# Antibody Fv variants against a Micromonospora Rho termination factor-like protein

The target is the Rho termination factor-like N-terminal domain-containing protein from Micromonospora.

Target sequence, possibly a single domain: MNGRDATADAVDRLATMASRAEGTAYLSPWPLRDLRELAAELGLRGVGALRKAELVERLVEHTIGYRLTSTALRRR

Starting Fv, with the heavy chain (HC) and light chain (LC) each numbered sequentially: VH: QITLKESGPTLVKPTQTLTLTCTFSGFSLSTTPGRDSWIRQPPGKALEWLASILLRDSKNYNPSLKSRLTVTKDTSKNQVVLTMTNMDPVDTATYYCARAVDPDEEYWGQGTLVTVSS VL: DIQMTQSPSSLSTSVGDRVTITCRASQDIDEYLAWYQQKPGKAPKLLIYDADNLKSGVASRFSGSGSGTDFTFTISSLQPEDVATYFCQQLYSDPVTFGQGTKLEIK

Here is the predicted structure of the unmutated complex.
């Protein structure tokens, strides 16, 4: 359970962000251990061999990017 | 259990294109996440990363060599293939394929020496 | 590109001695660092991942430490089978880069 409160807060924070850039700026300072923990909380698989930027990008796409892409498709 | 084996020519002439194949055994490349990489080591020198490919065909190349490199995945043969164009004697090295699944889980082929000479 | 500077380039010491090898990254790489052992004609063997985690099946005399830019690899008591070249690798960003290696010999 250690660090899960911080990751739950992060999930909520990311859910309110309007852009990928905001998400990237938020997560990029995070240490590796916290990013791996957030990925696990979100149920991401196959991320253990990712570089820092790739892991951050995957987390942003899973949270913010999915939402933004779905909204763009619906507006069309 | 999981093994990787490099195959391809051991002698290449300058300007020719090198094609190396990494054949995986003990798992299915089409269903198992991981990062598959090509790394080379000139005799007596440091390792140099060349390219990687991930499960979903995302590819990354060493920027200094990107114009010469192509990495592809053939899941029907359980293989990853490296193509390197315009070979030069400075490209003489042992070429390895490697697979990283997790930070503590990685596998290397035995390597294949490629000599570039007239 | 992140330069990995390794020291010393070679080392000759006695069985039972403590061995220390260092790597310095040209920028902060957090804990994205691995240590490898390579014997002549063989592929590299992973010993330490994420700077300080011993890979399963690797002897407990091997250890790593550090975060950020300065990293240390230690063999607590050198054994004859530890004769090899040792090097670090950063996995923080592509292109992933390697130290030039430390050739370890026994006197």
């Amino acid at each position: 359970m250690n660090g899960r409160d911080a990751t739950a807060d992060a999930v909520d924070r990311l859910a309110t962000m309007a852009s990928r850039a905001e998400g990237t700026a938020y997560l990029s300072p995070w240490p590796l251990r916290d990013l791996r923990e957030l990925a696990a909380e979100l149920g991401l698989r196959g991320v253990g061999a990712l570089r820092k930027a790739e892991l951050v990008e995957r987390l942003v796409e899973h949270t913010i990017g999915y939402r933004l892409t779905s909204t763009a498709l619906r507006r069309r | 259990q999981i093994t990787l084996k490099e195959s391809g020519p051991t002698l290449v002439k300058p300007t020719q294109t090198l094609t190396l194949t990494c054949t995986f055994s003990g798992f299915s490349l089409s269903t198992t996440p991981g990062r598959d990489s090509w790394i080379r080591q000139p005799p007596g020198k440091a390792l140099e990363w060349l390219a990687s490919i991930l499960l979903r065909d995302s590819k990354n190349y060493n920027p200094s060599l990107k114009s010469r490199l192509t990495v592809t995945k053939d899941t029907s043969k359980n293989q990853v293939v490296l193509t390197m164009t315009n070979m030069d004697p400075v490209d003489t090295a042992t070429y390895y394929c490697a697979r990283a699944v997790d930070p503590d889980e990685e596998y290397w082929g035995q390597g294949t020496l490629v000599t570039v000479s007239s | 590109d992140i330069q990995m500077t390794q020291s010393p380039s070679s080392l000759s010491t006695s069985v039972g001695d403590r061995v220390t090898i260092t790597c310095r990254a040209s920028q902060d790489i957090d804990e994205y660092l691995a240590w490898y052992q390579q014997k002549p004609g063989k592929a590299p063997k992973l010993l330490i991942y994420d700077a300080d985690n011993l890979k399963s099946g690797v002897a407990s005399r091997f250890s790593g430490s550090g975060s950020g830019t300065d990293f240390t690899f230690t063999i607590s008591s050198l054994q004859p089978e530890d004769v090899a070249t040792y090097f670090c690798q950063q996995l923080y960003s592509d292109p992933v880069t390697f130290g030039q290696g430390t050739k370890l010999e026994i006197k």

All structures here are predicted, and each effect on binding is a computed judgment of the modelled interface, not a measurement.

## Trial 1: HC P33→Y + LC D94→H

Versus the starting design, which is the first parent, the HC P33→Y + LC D94→H variant is probably a much weaker binder. In the parent, HC P33 in CDR-H1 rests against target G46, and LC D94 in CDR-L3 forms a salt bridge with target R51, close to the like-charged target E54. The variant cannot be placed reliably on the target. Losing the salt bridge or adding a bulky ring could each be responsible, and neither change is kept.

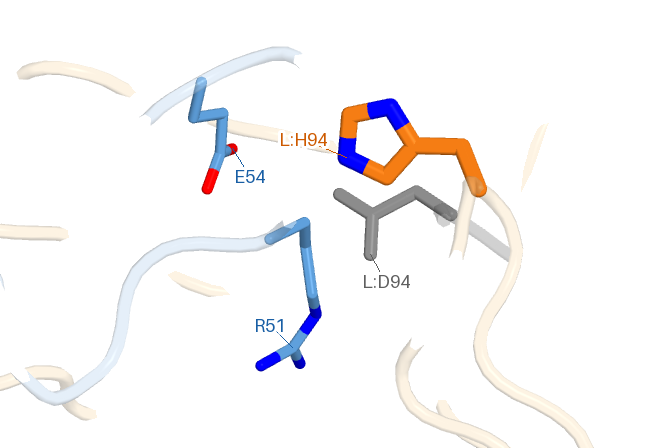
LC D94→H laid onto the parent's pose near target R51 and E54, with the old side chain gray, the new one orange and target residues blue. These views use one predicted model apiece and draw its polar contacts as dashes; only those that persist from model to model count as bonds in the text.

## Trial 2: HC R56→D

For HC R56→D, the predicted consequence is much better binding. The CDR-H2 arginine has no steady partner, while the aspartate just grazes target R58. Elsewhere, HC N60 loses its hydrogen bond to target E54. So light a contact hardly explains the gain, but the site is rich in arginine, and replacing a positive charge with a negative one plausibly turns repulsion into attraction. This variant becomes the parent.

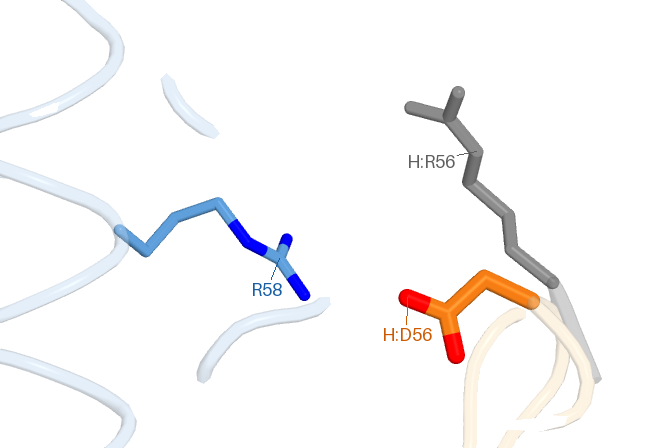
HC R56→D beside target R58.

## Trial 3: HC D56→E + LC V96→T

As a result of HC D56→E + LC V96→T, predicted affinity increases. HC E56 keeps the negative charge but has no steady target contact. In CDR-L3, LC T96 lies against target R51 as valine did, adding a hydroxyl within a similar shape. The hydrogen bond from HC N60 to target E54 returns. That bond, or a more polar neighbour for the arginine, may help, though neither change can be credited alone. Both carry forward.

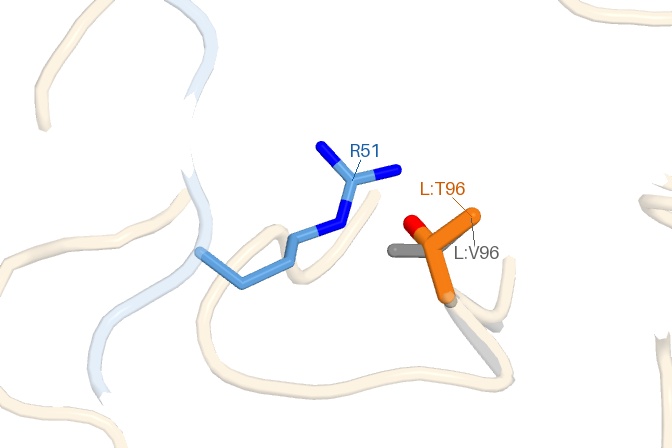
LC V96→T beside target R51.

## Trial 4: HC L54→H

HC L54→H is likely a setback for binding. The CDR-H2 leucine brushes target L50, and histidine brushes both target L50 and E54. These faint contacts leave the cause unclear, although a polar ring may suit the neighbouring target leucine less well. The parent keeps HC L54.

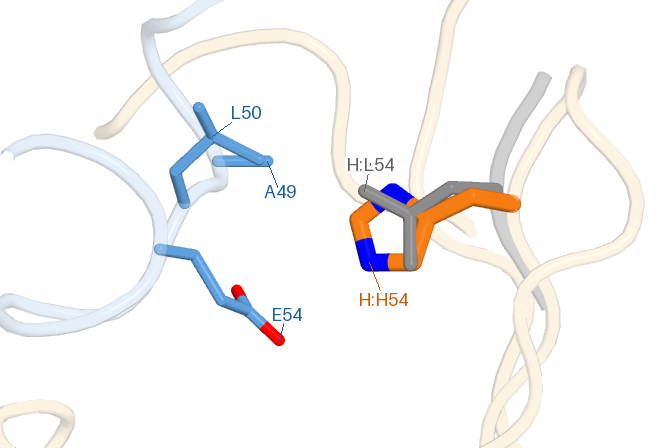
HC L54→H with target A49, L50 and E54.

## Trial 5: LC Y92→E

When introduced into the parent, LC Y92→E is predicted to impair binding severely. The CDR-L3 tyrosine lies against target K52, and their backbones share a hydrogen bond. Glutamate only skims target R51 and K52, despite its complementary charge. LC D30 also loses its contact with target P31 and its bond to the backbone of target L32, while HC P103 comes away from target R36. Nonpolar bulk here seems to help seat several loops. The change is dropped.

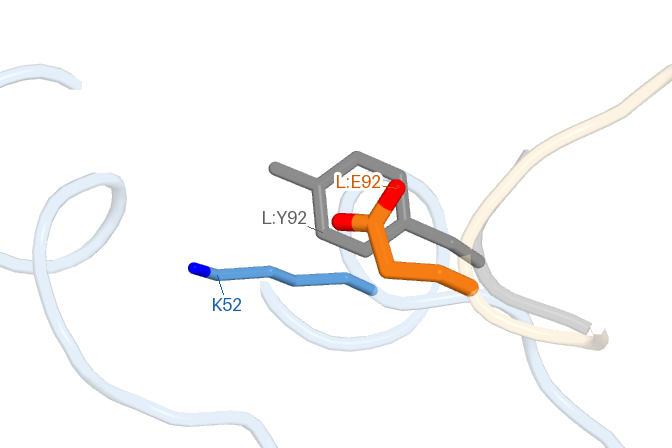
LC Y92→E beside target K52.

## Trial 6: HC V101→I

The binder carrying HC V101→I roughly matches the parent in modelled binding. Both side chains at this CDR-H3 position make only glancing contact with target G48 and A49, so the extra carbon apparently finds nothing to fill. The parent keeps valine.

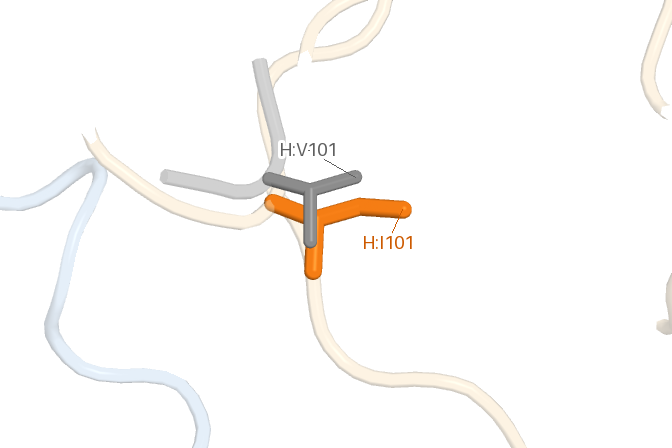
HC V101→I, with no target residue close enough to be drawn.

## Trial 7: HC P33→L

Versus the parent, the HC P33→L variant is probably about as good a binder. Leucine rests on target G46 just as proline does. Glycine offers only backbone to lean on, and either modest nonpolar side chain seems able to cover it. Proline stays.

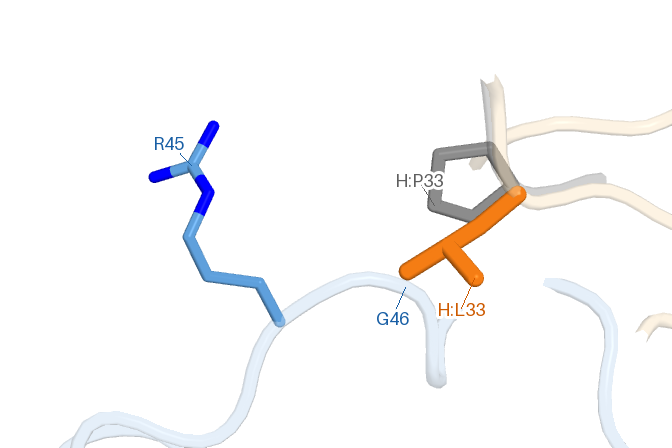
HC P33→L with target R45 and G46.

## Trial 8: LC D50→S + LC L91→T

For LC D50→S + LC L91→T, the computed consequence is worse binding. LC D50 in CDR-L2 forms a salt bridge with target R36, which serine reduces to a hydrogen bond. LC position 91 in CDR-L3 stays at the fringe of target R51 with either residue. The lost charge pair is the more visible explanation, but the threonine may contribute. Neither change is kept.

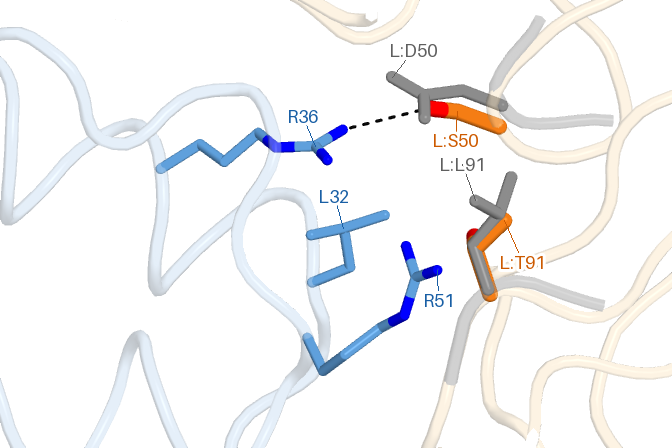
LC D50→S + LC L91→T with target L32, R36 and R51.

## Trial 9: LC Y92→G

As a result of LC Y92→G, predicted affinity falls sharply. Where tyrosine gives both packing and a backbone hydrogen bond to target K52, the glycine variant has no dependable modelled position on the target. Removing the side chain probably takes away a supporting surface and loosens CDR-L3. Tyrosine stays.

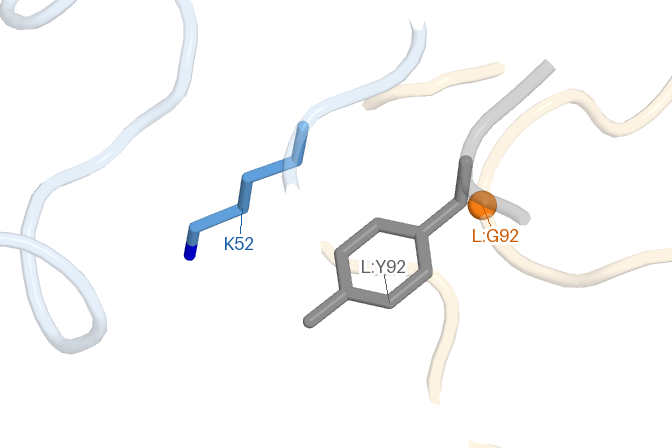
LC Y92→G beside target K52.

## Trial 10: LC Y32→A + LC S93→K

LC Y32→A + LC S93→K is likely a wash. LC Y32 in CDR-L1 presses against target L32 and K52, whereas alanine scarcely reaches target L32. LC K93, like serine, only grazes target R51, and LC T96 loses its packing there. Meanwhile, HC V101 gains a backbone hydrogen bond with target A49, and LC D30 a salt bridge with target K52. These gains may offset the losses. The parent is unchanged.

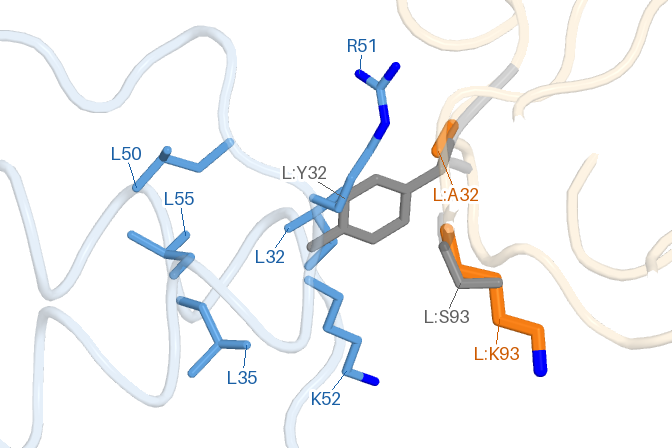
LC Y32→A + LC S93→K among target residues including L32, R51 and K52.

## Trial 11: LC Y32→W

When introduced into the parent, LC Y32→W is predicted to improve binding. Tryptophan keeps the tyrosine's contacts with target L32 and K52 and extends to target R51, while LC D50 now also settles against target L32. The broader ring plausibly covers more of the surface formed by the leucine and the nonpolar stems of the basic side chains. This variant becomes the parent.

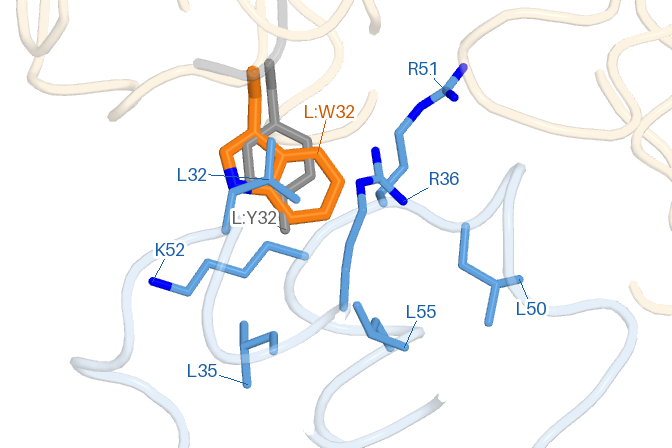
LC Y32→W among target residues including L32, R51 and K52.

## Trial 12: HC R35→K

The binder carrying HC R35→K falls far short of the parent in predicted binding. The CDR-H1 arginine hydrogen-bonds to the backbone of target A49, forms a salt bridge with target E54, and lies against target R51 despite their like charges. Lysine keeps the polar bonds but leans on target A49 instead, still near the charge of target R51. HC P33 also leaves target G46. Arginine's flat guanidinium group may provide packing that makes the nearby positive charge tolerable. It is retained.

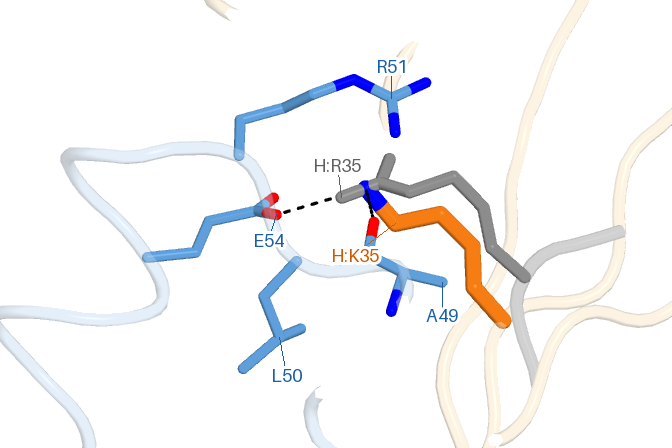
HC R35→K with target A49, L50, R51 and E54.

## Trial 13: LC E31→D

Versus the parent, the LC E31→D variant is probably the weaker binder. Either acid at this CDR-L1 position forms a salt bridge with target R33, so the contacts do not explain the difference. The shorter aspartate may reach its partner with poorer geometry. Glutamate stays.

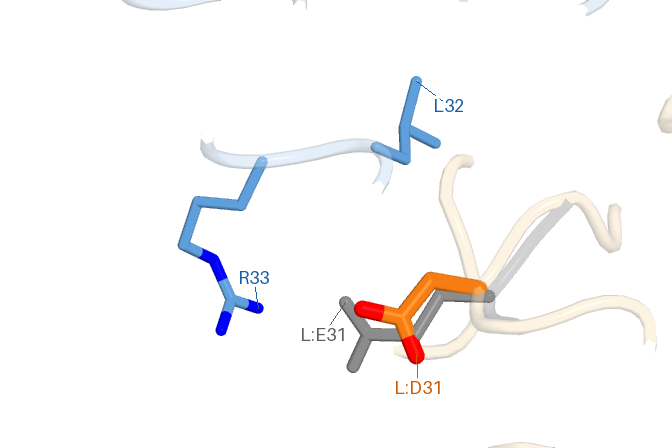
LC E31→D with target L32 and R33.

## Trial 14: HC T31→S + HC P103→E

With HC T31→S + HC P103→E, computed binding holds about level. HC position 31 has no steady target contact either way. In CDR-H3, HC E103 keeps proline's packing against target R36 and G48, adding a salt bridge to the former and a backbone hydrogen bond to the latter. HC D102 also bonds to the backbone of target G48 and LC L91 meets target R51, but HC P33 loses target G46. Giving up proline's rigidity might cancel the added contacts. Neither change is kept.

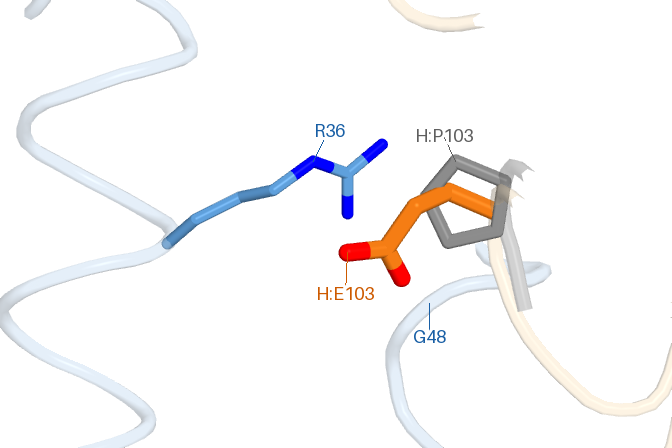
HC P103→E with target R36 and G48.

## Trial 15: LC S93→G

As a result of LC S93→G, modelled affinity drops steeply. Both residues only brush target R51. Elsewhere, HC L54 gains packing against target L50, and HC N60 loses its hydrogen bond to target E54. The local contacts do not account for so large an effect, but glycine may make CDR-L3 too flexible between LC Y92 and D94. Serine stays.

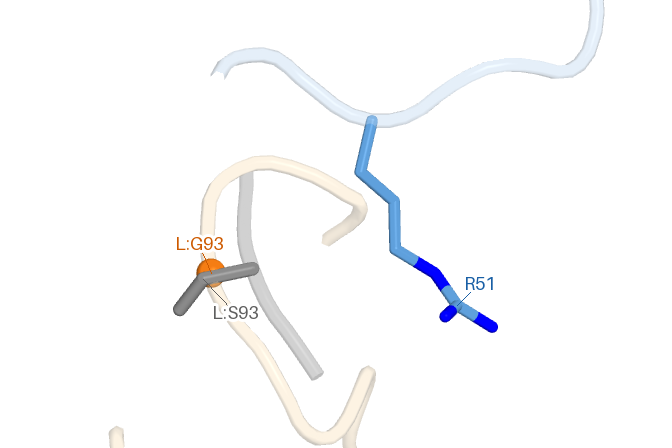
LC S93→G beside target R51.

## Trial 16: HC D102→T + LC W32→L

HC D102→T + LC W32→L is likely a major setback. HC position 102 remains in marginal contact with target G48. The new LC leucine still meets target L32 but lacks tryptophan's reach to target R51 and K52. LC Y92 loses its backbone bond to target K52, and packing is lost between LC D50 and target L32 and between HC P103 and target G48.

New contacts from HC L54 to target L50 and from HC V101 to the backbone of target A49 apparently fail to compensate. Either change could drive this rearrangement, and both are dropped.

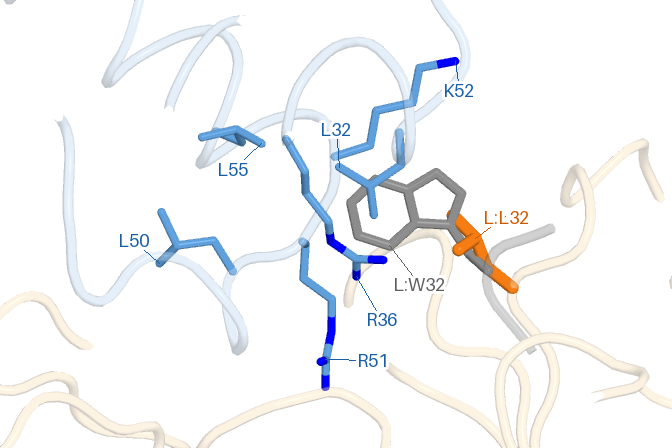
LC W32→L among target residues including L32, R51 and K52.

## Trial 17: LC Y92→L

When introduced into the parent, LC Y92→L is expected to leave binding about the same. Leucine preserves both the packing against target K52 and the backbone hydrogen bond. Set beside the glutamate and glycine variants, this suggests that the position needs nonpolar bulk but not necessarily a ring or hydroxyl. The parent keeps tyrosine.

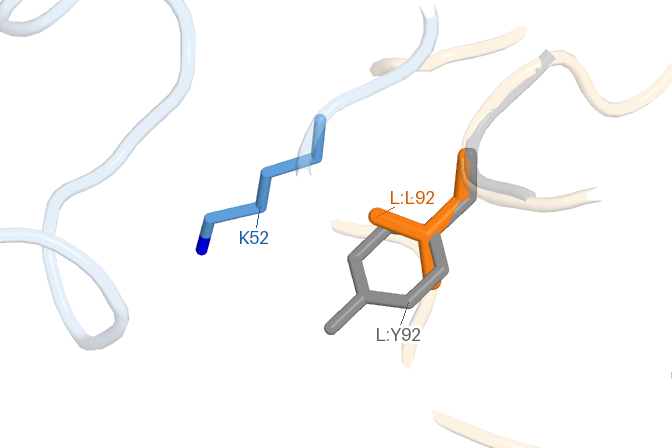
LC Y92→L beside target K52.

## Trial 18: LC D50→F

The binder carrying LC D50→F underperforms the parent in predicted binding. Phenylalanine keeps the contact with target L32 and lies against target R36, but cannot form aspartate's salt bridge. Together with the serine variant in trial 8, this points to charge as the useful feature here. Aspartate stays.

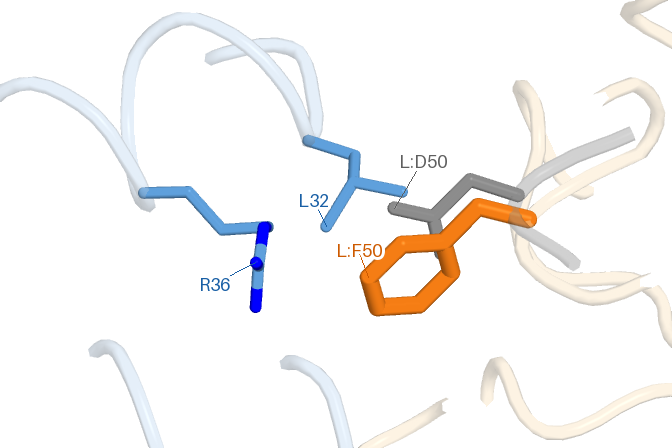
LC D50→F with target L32 and R36.

## The best design and what the target wants

The best design is the trial 11 variant, which differs from the start by HC R56→E + LC Y32→W + LC V96→T. It is predicted to bind far better than the start, and its interface is modelled with confidence.

Final sequence: VH: QITLKESGPTLVKPTQTLTLTCTFSGFSLSTTPGRDSWIRQPPGKALEWLASILLEDSKNYNPSLKSRLTVTKDTSKNQVVLTMTNMDPVDTATYYCARAVDPDEEYWGQGTLVTVSS VL: DIQMTQSPSSLSTSVGDRVTITCRASQDIDEWLAWYQQKPGKAPKLLIYDADNLKSGVASRFSGSGSGTDFTFTISSLQPEDVATYFCQQLYSDPTTFGQGTKLEIK

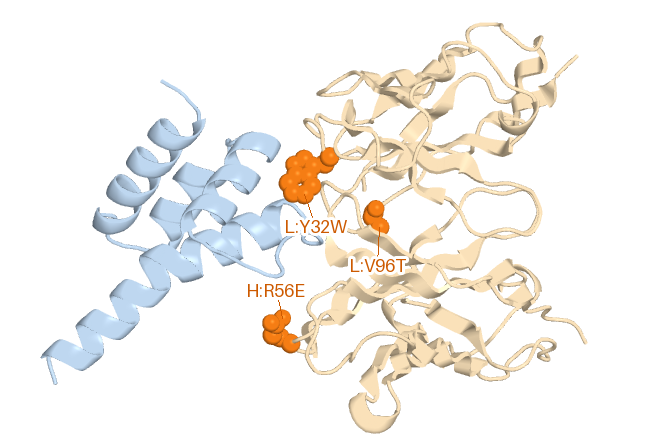
The whole final complex, with the target pale blue, the binder pale orange and the side chains that differ from the start as orange spheres.

The predictions favor acidic side chains around this largely basic site: LC E31 at target R33, LC D50 at target R36, and an acid in place of arginine at HC 56. LC D94 pairs with target R51 and LC T96 lies against it, although neither position is tested alone. For packing, they favor tryptophan at LC 32, across target L32, R51 and K52, and tyrosine or leucine at LC 92, against target K52. Arginine is preferred at HC 35, where it engages target A49, R51 and E54, with HC N60 also bonding to target E54.

The predictions argue against glycine at LC 92 or 93, glutamate at LC 92, an uncharged residue at LC 50 and histidine at HC 54. Matching charge is not enough, since lysine at HC 35 and aspartate at LC 31 both lower predicted binding. Modest nonpolar swaps at HC 33 and 101 appear tolerated but bring no gain.